# Design review: a minibinder against a SnoaL-like domain-containing protein

Target, a SnoaL-like domain-containing protein: MNNQLEQNKINAIAFYKTMFDGEPEKAIKLYVGDEYRQHNPMVADGKAGIIEYFTRMKKEYPIKEVKFVRAIAQGDLVAMHTHQIWGEPDNKEYVTMDFFRFDENNKIVEHWDSIQEVIKNTKSGRTMY

Starting minibinder: SDEDKIELTKDQIETLVEVFKDYPNLEIALSEKALERNLAKLGIDPDDPDIAAFRAVVKAQEEKRKRRRR

The predicted pose of the binder on its target:
Amino acid sequence: MNNQLEQNKINAIAFYKTMFDGEPEKAIKLYVGDEYRQHNPMVADGKAGIIEYFTRMKKEYPIKEVKFVRAIAQGDLVAMHTHQIWGEPDNKEYVTMDFFRFDENNKIVEHWDSIQEVIKNTKSGRTMY
Amino acid sequence: SDEDKIELTKDQIETLVEVFKDYPNLEIALSEKALERNLAKLGIDPDDPDIAAFRAVVKAQEEKRKRRRR
């Protein structure tokens, strides 16, 4: 494992993109290790929980987009900043801050996030992304 | 360097091509050397238009990193 940090970053991006493209079983098969410990309060624990969540999300928001604003890797963690456009029916957008923890084989085993709905008119005048 | 040693699967290349088609400013420390090695290993045509566009992003990011280190 001689380039674990960038490999983990690539794998987190690929996991997230595959999930958002509506292929959650593929994302789990390719990028998740022996477990998936979940800390998002709206998602059930484990591999089955995240598959259920994204399967339901695909039905509710069939045309959605994730943008990868920035990502950093250190140790066994990748931190990710995303901007998400969920589209119809409510056309809401979100910013997420995520952490993924990796095993020694560059597979995801744990996830945390915070999710905030996008507010376009900010006090700073800057976007949230 | 470490960015020269990155290993990619065909699925990862397909995903990265799509990610960087719309989001070229996302930075990954992937070298042109590593990408070319992986394309050759996987039998992927480097002149495919989507692959060529991704190669250009990788090259531009690598040059930017080299300038910051000088």
């Amino acid at each position: 494992m001689n380039n674990q940090l960038e490999q983990n970053k690539i794998n987190a991006i690929a996991f997230y993109k595959t999930m958002f493209d509506g292929e959650p079983e593929k994302a789990i098969k390719l990028y998740v290790g022996d477990e998936y410990r979940q800390h998002n309060p709206m998602v059930a624990d484990g591999k089955a929980g995240i598959i259920e969540y994204f399967t339901r999300m695909k039905k509710e928001y069939p045309i959605k987009e994730v943008k990868f604003v920035r990502a950093i890797a250190q140790g066994d963690l990748v931190a990710m900043h995303t901007h998400q456009i969920w589209g119809e029916p409510d056309n809401k957008e979100y910013v997420t801050m995520d952490f993924f923890r990796f095993d020694e084989n560059n597979k995801i085993v744990e996830h945390w996030d915070s999710i905030q709905e996008v507010i376009k008119n900010t006090k700073s005048g800057r976007t949230m992304y | 360097s470490d960015e020269d040693k990155i290993e990619l699967t065909k699925d990862q290349i397909e995903t990265l091509v799509e990610v960087f088609k719309d989001y070229p400013n996302l930075e990954i420390a992937l070298s042109e050397k590593a990408l070319e090695r992986n394309l050759a290993k996987l039998g992927i045509d480097p002149d495919d238009p989507d692959i060529a566009a991704f190669r250009a992003v990788v090259k531009a990011q690598e040059e930017k990193r080299k300038r910051r280190r000088r």

All structures and binding outcomes here came from computed predictions, not measurements.

## Step 1: Alanine 29 to leucine

Changing the binder's alanine 29 to leucine was predicted to be tolerated. Both versions of this loop residue rested against target Glu6 and hydrogen-bonded to it through their backbone, so the larger side chain added no new partner. The starting design remained the parent.

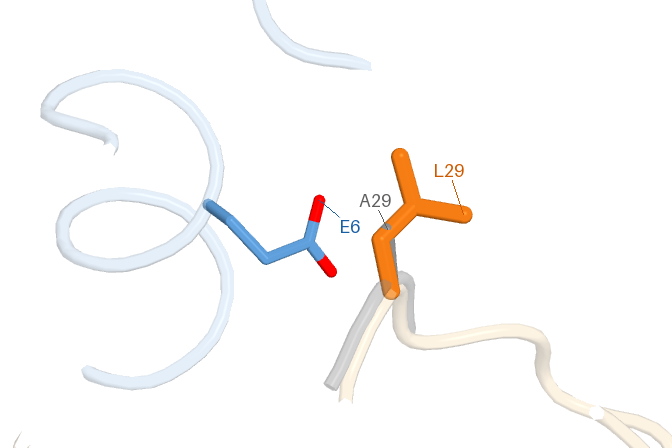
Alanine 29 to leucine beside target Glu6, with the old side chain gray, the new one orange and the target blue. The close-ups each come from a single predicted structure, whose polar contacts are dashed; some don't hold up in repeat predictions, and the text doesn't count them.

## Step 2: Leucine 8 to methionine

Leucine 8 to methionine, in the binder's first helix, left predicted binding about the same and was not kept. Leucine had touched target Ile10, whereas methionine found no steady partner, suggesting that this contact contributed little.

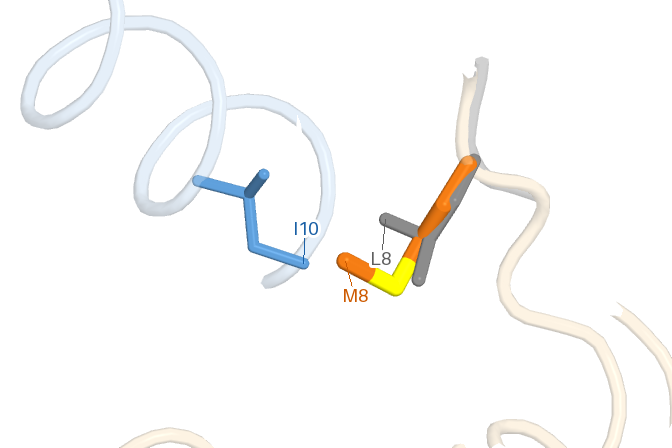
Leucine 8 to methionine, with target Ile10.

## Step 3: Leucine 8 to proline and alanine 29 to valine

Together, leucine 8 to proline and alanine 29 to valine were predicted to impair binding. The original residues had met target Ile10 and Glu6, respectively, but the mutant could not be placed reliably on the target. Proline lacks the backbone hydrogen that a helix uses for bonding and may have disturbed the first helix, although neither mutation was tested alone. Both were dropped.

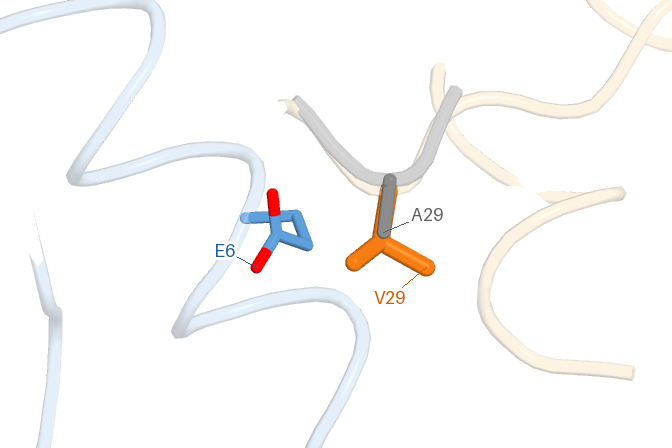
Alanine 29 to valine, with target Glu6.

## Step 4: Glutamine 12 to threonine

Glutamine 12 to threonine, in the first helix, was predicted to improve binding greatly. Glutamine had hydrogen-bonded to target Asn11 and leaned on Tyr31. Threonine hydrogen-bonded to that tyrosine instead, and binder Asp11 gained packing against target Lys26. A short polar side chain probably fitted better against the target's helices. This design became the parent.

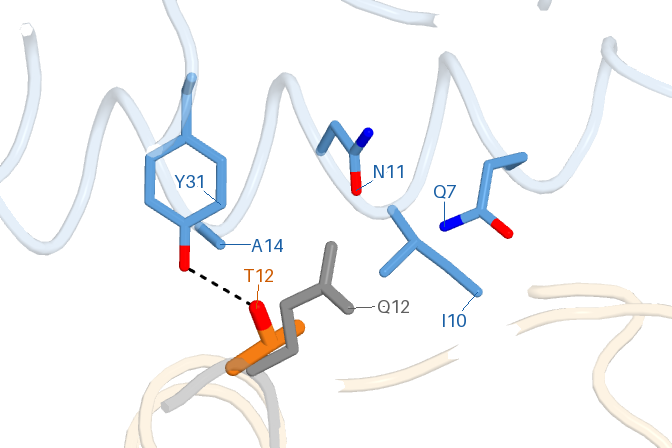
Glutamine 12 to threonine among target Gln7, Ile10, Asn11, Ala14 and Tyr31.

## Step 5: Leucine 8 to phenylalanine and leucine 16 to glutamine

Pairing leucine 8 to phenylalanine with leucine 16 to glutamine, both in the first helix, was predicted to be severely damaging. Binder Phe8 made firmer contact with target Ile10, but Gln16 only grazed Ile10 and Ile13, where leucine had sat against Ile10. Binder Thr12 also lost its hydrogen bond to target Tyr31. An amide may suit those nonpolar isoleucines poorly, though the two mutations' effects could not be separated. The parent was retained.

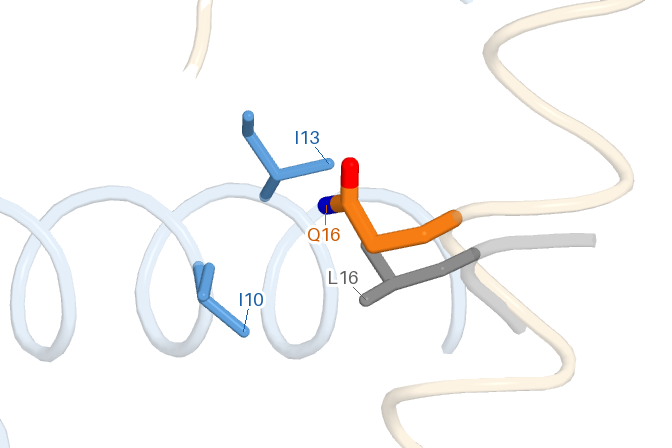
Leucine 16 to glutamine, with target Ile10 and Ile13.

## Step 6: Aspartate 11 to alanine

Aspartate 11 to alanine, in the first helix, was predicted to impair binding sharply and was set aside. Aspartate had formed a salt bridge with target Lys26 and touched Leu30, while alanine merely brushed Leu30 and Tyr31. Binder Leu8 picked up those two residues, but binder Asp2, Ile6 and Glu7 lost their respective contacts with target Asn3, Ile10 and Gln7. In this parent, the salt bridge may have helped hold the start of the helix in place.

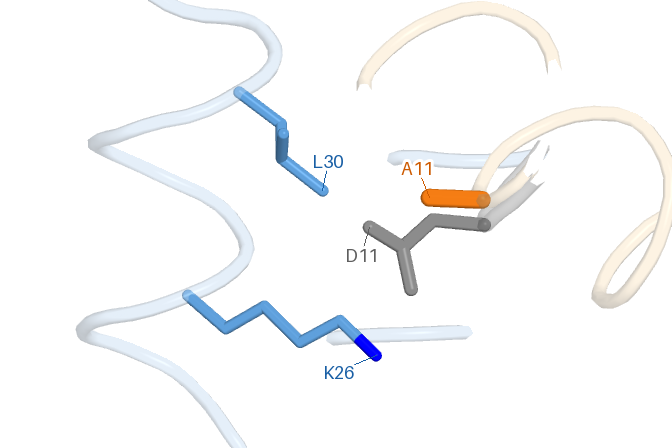
Aspartate 11 to alanine, with target Lys26 and Leu30.

## Step 7: Lysine 5 to glutamate

The charge reversal of lysine 5 to glutamate was predicted to be tolerated. Either residue, early in the first helix, only skimmed target Asn3. New contacts from binder Ile6 to target Gln7 and from binder Tyr23 to target Val66 brought no evident benefit, and the parent stayed.

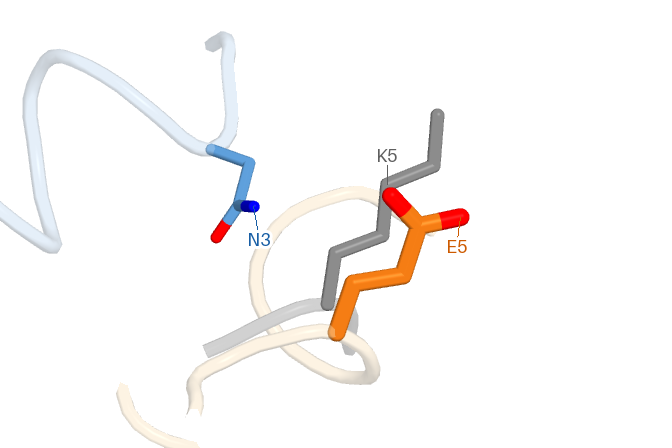
Lysine 5 to glutamate, with target Asn3.

## Step 8: Aspartate 47 to asparagine

Predicted binding was essentially unchanged by aspartate 47 to asparagine. This loop position had no lasting contact with the target in either form, which probably explains why its charge mattered little. The mutation was not kept.

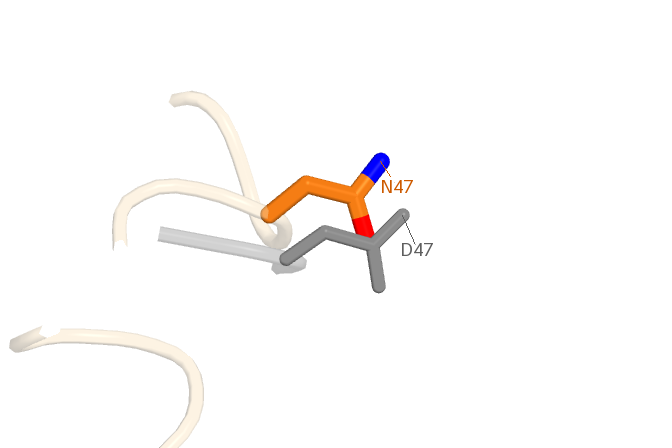
Aspartate 47 to asparagine, with no target residue near enough to draw.

## Step 9: Aspartate 11 to glutamine

Aspartate 11 to glutamine was predicted to be highly damaging and was discarded. Glutamine still touched target Leu30, but offered Lys26 a hydrogen bond in place of the salt bridge. As with alanine, binder Leu8 gained target Leu30 and Tyr31 while binder Asp2, Ile6 and Glu7 lost contacts. A neutral polar group apparently could not stand in for the charge in this parent.

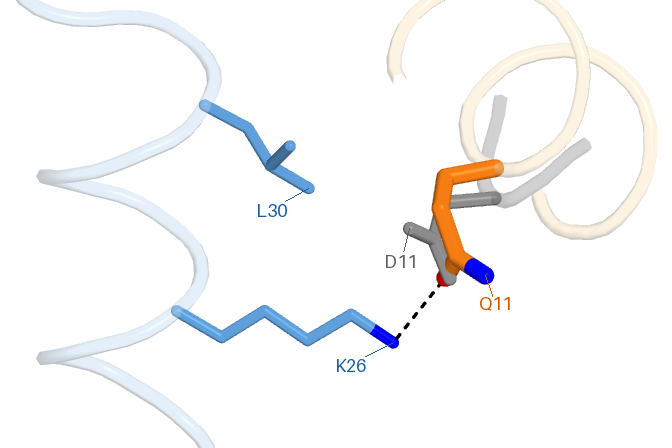
Aspartate 11 to glutamine, with target Lys26 and Leu30.

## Step 10: Leucine 16 to tyrosine

Mutating leucine 16 to tyrosine was predicted to impair binding. Tyrosine kept the contact with target Ile10, hydrogen-bonded to its backbone and reached Ile13, but binder Leu26 lost target Arg70. The bulky ring may have compromised the fit elsewhere despite its local gains. The parent kept leucine.

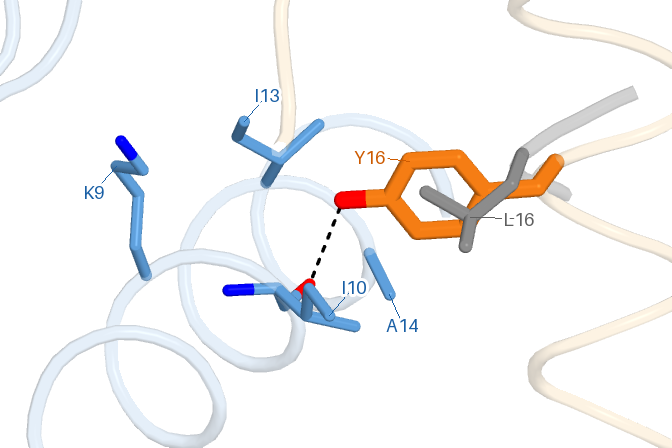
Leucine 16 to tyrosine among target Lys9, Ile10, Ile13 and Ala14.

## Step 11: Aspartate 2 to histidine

Aspartate 2 to histidine, at the start of the first helix, was predicted to be neutral. Histidine lay against target Asn2 and Asn3 as aspartate had, suggesting that these contacts needed no negative charge. The parent was unchanged.

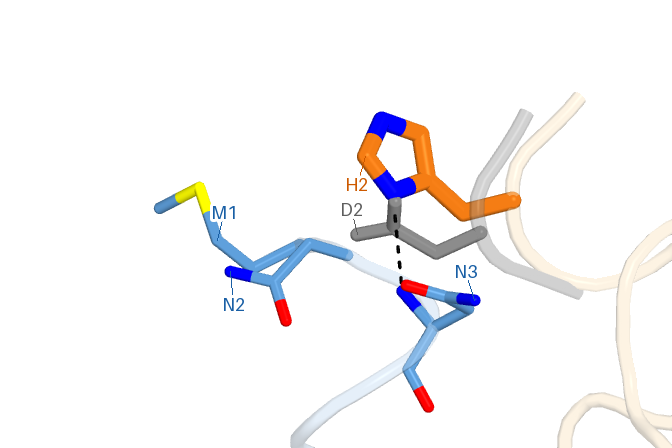
Aspartate 2 to histidine, with target Met1, Asn2 and Asn3.

## Step 12: Valine 19 to glutamine

A large impairment of binding was predicted for valine 19 to glutamine, further along the first helix. Valine had nestled among target Ile13, Lys17 and Phe68, bridging a helix and a strand. Glutamine retained only Phe68, which binder Tyr23 no longer touched. This largely nonpolar site seemed to prefer a compact hydrophobic group to a flexible amide, and valine stayed.

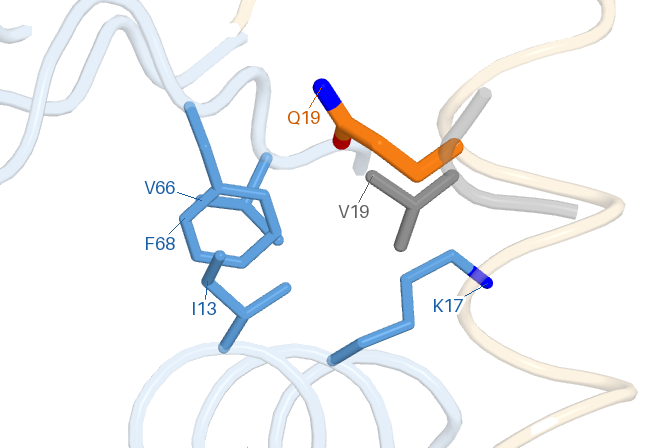
Valine 19 to glutamine among target Ile13, Lys17, Val66 and Phe68.

## Step 13: Alanine 29 to isoleucine

Alanine 29 to isoleucine was predicted to be damaging and was dropped. The packing and backbone hydrogen bond with target Glu6 both persisted, so the contacts did not explain the result. Since leucine had been tolerated, albeit in an earlier parent, branching next to the backbone may have strained this loop. The valine in step 3 shared that branching.

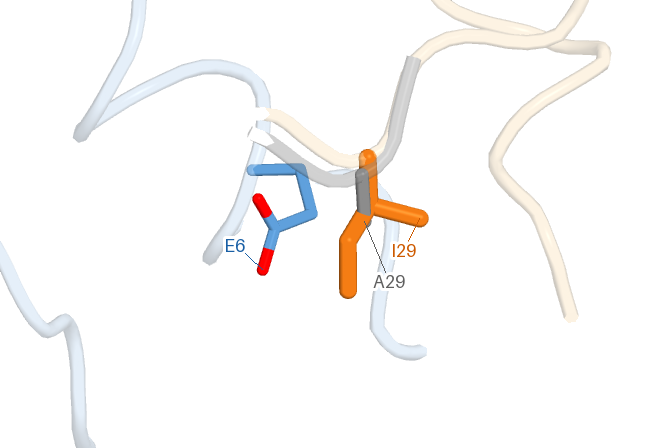
Alanine 29 to isoleucine, with target Glu6.

## Step 14: Threonine 12 to phenylalanine

Threonine 12 to phenylalanine was predicted to impair binding severely. The hydrogen bond to target Tyr31 disappeared, the ring lay against target Gln7 and Ile10, and the binder shifted. Binder Asp22 gained a salt bridge with target Lys17, but binder Asp2, Ile6 and Glu7 lost contacts. The ring was probably too large for the space threonine had occupied. The parent stood.

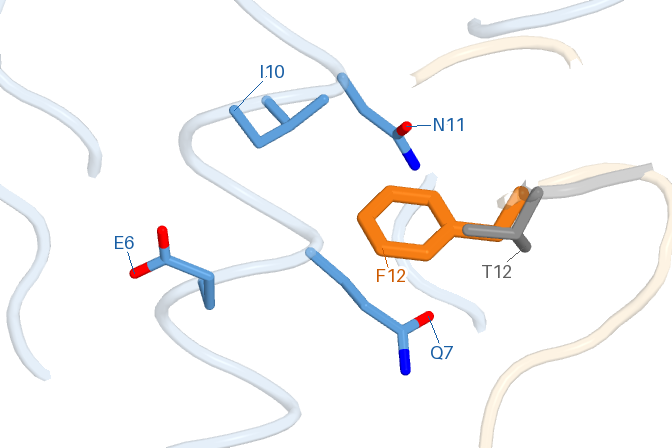
Threonine 12 to phenylalanine near target Glu6, Gln7, Ile10 and Asn11, with the old binder overlaid on the new pose.

## Step 15: Aspartate 2 to tyrosine

Aspartate 2 to tyrosine was predicted to be tolerated but was not carried forward. Tyrosine kept target Asn2 and gave up Asn3, while binder Tyr23 traded its contact with target Phe68 for a hydrogen bond to Glu65. Like the histidine result, this suggested a permissive position.

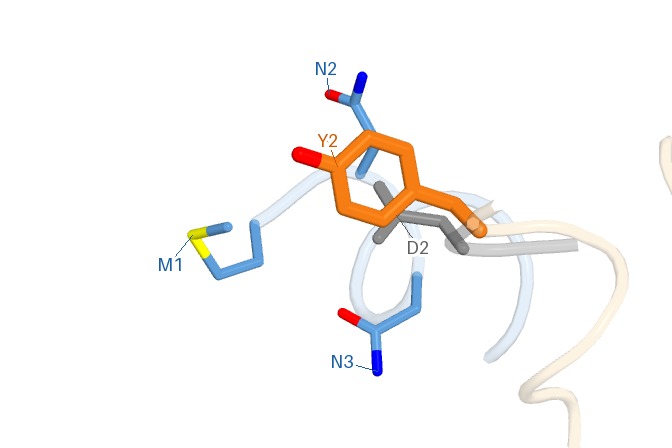
Aspartate 2 to tyrosine, with target Met1, Asn2 and Asn3.

## Step 16: Tyrosine 23 to asparagine and asparagine 38 to lysine

Tyrosine 23 to asparagine, in a loop, and asparagine 38 to lysine, in the second helix, were jointly predicted to be advantageous. Binder Asn23 kept target Lys67 and Phe68, released Val69 and added a hydrogen bond to the Phe68 backbone. Position 38 had no steady partner before or after. Binder Asp2 lost target Asn3, and binder Ile6 and Ile28 lost target Ile10. An amide is well suited to pairing with a strand's backbone, but neither mutation could be credited alone. Both entered the new parent.

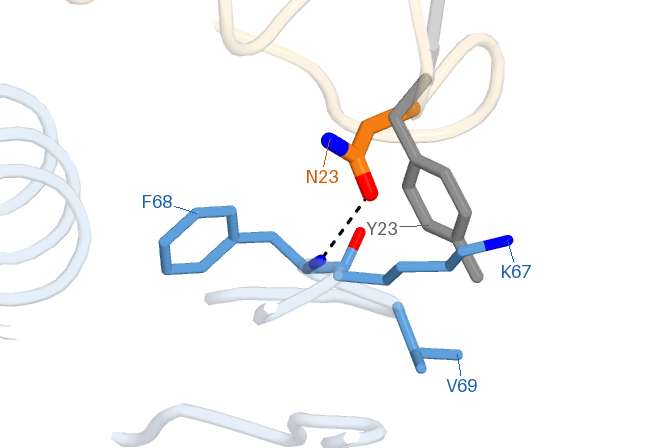
Tyrosine 23 to asparagine, with target Lys67, Phe68 and Val69.

## Step 17: Leucine 16 to glycine

Leucine 16 to glycine was predicted to impair binding and was rejected. Removing the side chain removed its contact with target Ile10, although binder Ile28 regained that residue. Lost hydrophobic burial and glycine's low tendency to form helices may both have contributed.

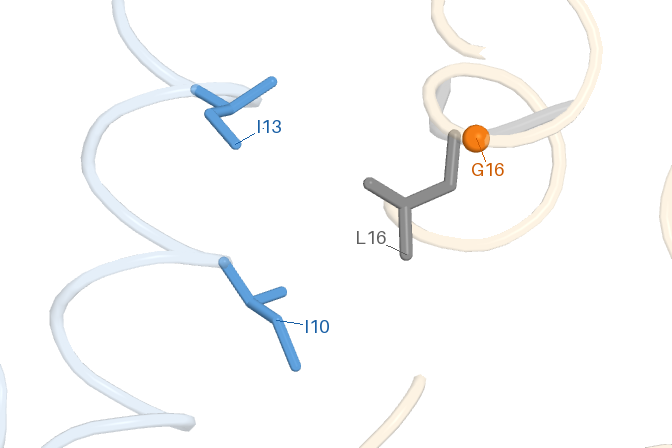
Leucine 16 to glycine, with target Ile10 and Ile13.

## Step 18: Leucine 16 to arginine

The change of leucine 16 to arginine was predicted to be very damaging. Leucine had rested on target Ile10, whereas the mutant gave no trustworthy arrangement from which to read contacts. A long, charged side chain was plausibly a poor match for this nonpolar patch. Leucine again stayed.

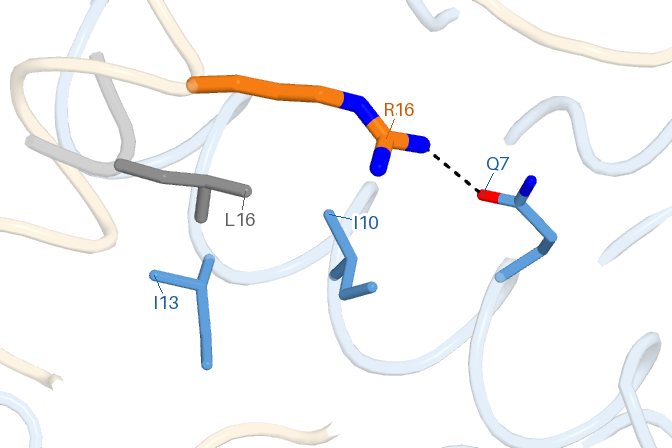
Leucine 16 to arginine, with target Gln7, Ile10 and Ile13.

## Step 19: Aspartate 11 to alanine

Aspartate 11 to alanine, now in the parent carrying Asn23 and Lys38, was predicted to improve binding and was kept. As in step 6, the salt bridge to target Lys26 vanished and binder Leu8 settled on target Leu30 and Tyr31, here leaving Ile10. Binder Glu7 and Glu27 lost backbone hydrogen bonds to target Gln7 and Lys9, respectively, but this time Glu7 gained a salt bridge with target Lys29. This parent had already shed the Asp2 and Ile6 contacts that the binder lost in step 6. Having less to lose, together with the new salt bridge, may explain the reversal.

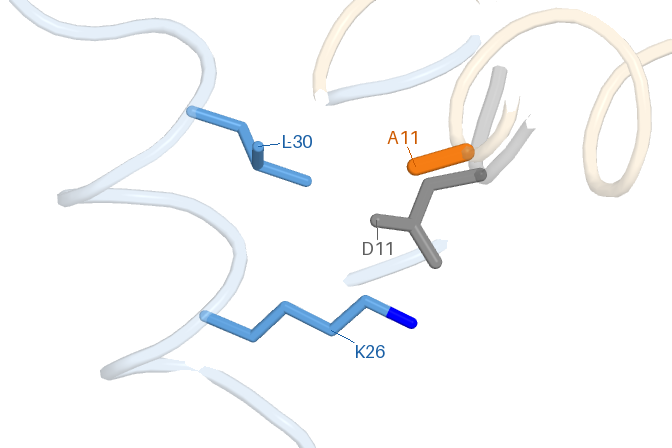
Aspartate 11 to alanine, with target Lys26 and Leu30.

## The final design

The best design came from step 19: SDEDKIELTKATIETLVEVFKDNPNLEIALSEKALERKLAKLGIDPDDPDIAAFRAVVKAQEEKRKRRRR

It carried aspartate 11 to alanine, glutamine 12 to threonine, tyrosine 23 to asparagine and asparagine 38 to lysine. Its interface was modelled with confidence, and its predicted binding was far better than that of the starting design.

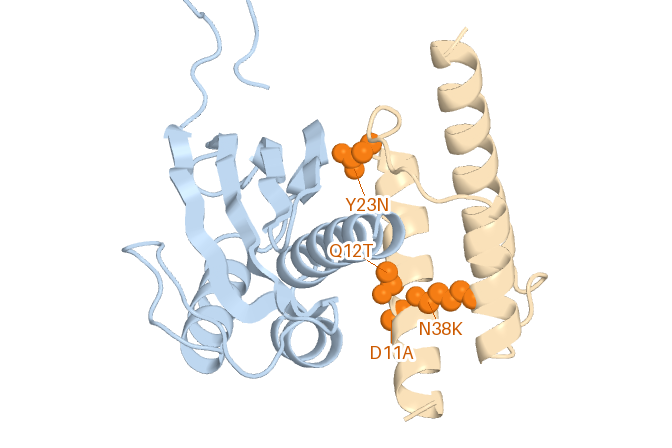
The final complex, with the target pale blue, the binder pale orange and side chains that differ from the start as orange spheres.

## What this target wants from a binder

The predictions favored aliphatic side chains over target Ile10, Ile13 and Phe68, supplied by binder Leu16 and Val19. Tyrosine, glycine and arginine all fared worse at position 16, as did glutamine at 19. Position 12 did best with a small hydrogen-bonding partner for target Tyr31, threonine far outperforming glutamine and phenylalanine. Binder Asn23, bonded to the target Phe68 backbone, was favored in combination with binder Lys38, which hydrogen-bonded to target Gln7 in the final model.

The preference at binder position 11 depended on context. Aspartate facing target Lys26 was strongly favored before the mutations at 23 and 38, and alanine was favored afterward, so a rejected mutation can merit another try in a new parent.

Binder positions 2, 5 and 47 were indifferent to the changes tried. The predictions disfavored isoleucine at 29, as well as proline at 8 combined with valine at 29. Binder Thr15 and Leu26 also lined the final interface, and binder Glu18 formed a salt bridge with target Lys17, but none was mutated, so their importance remained untested.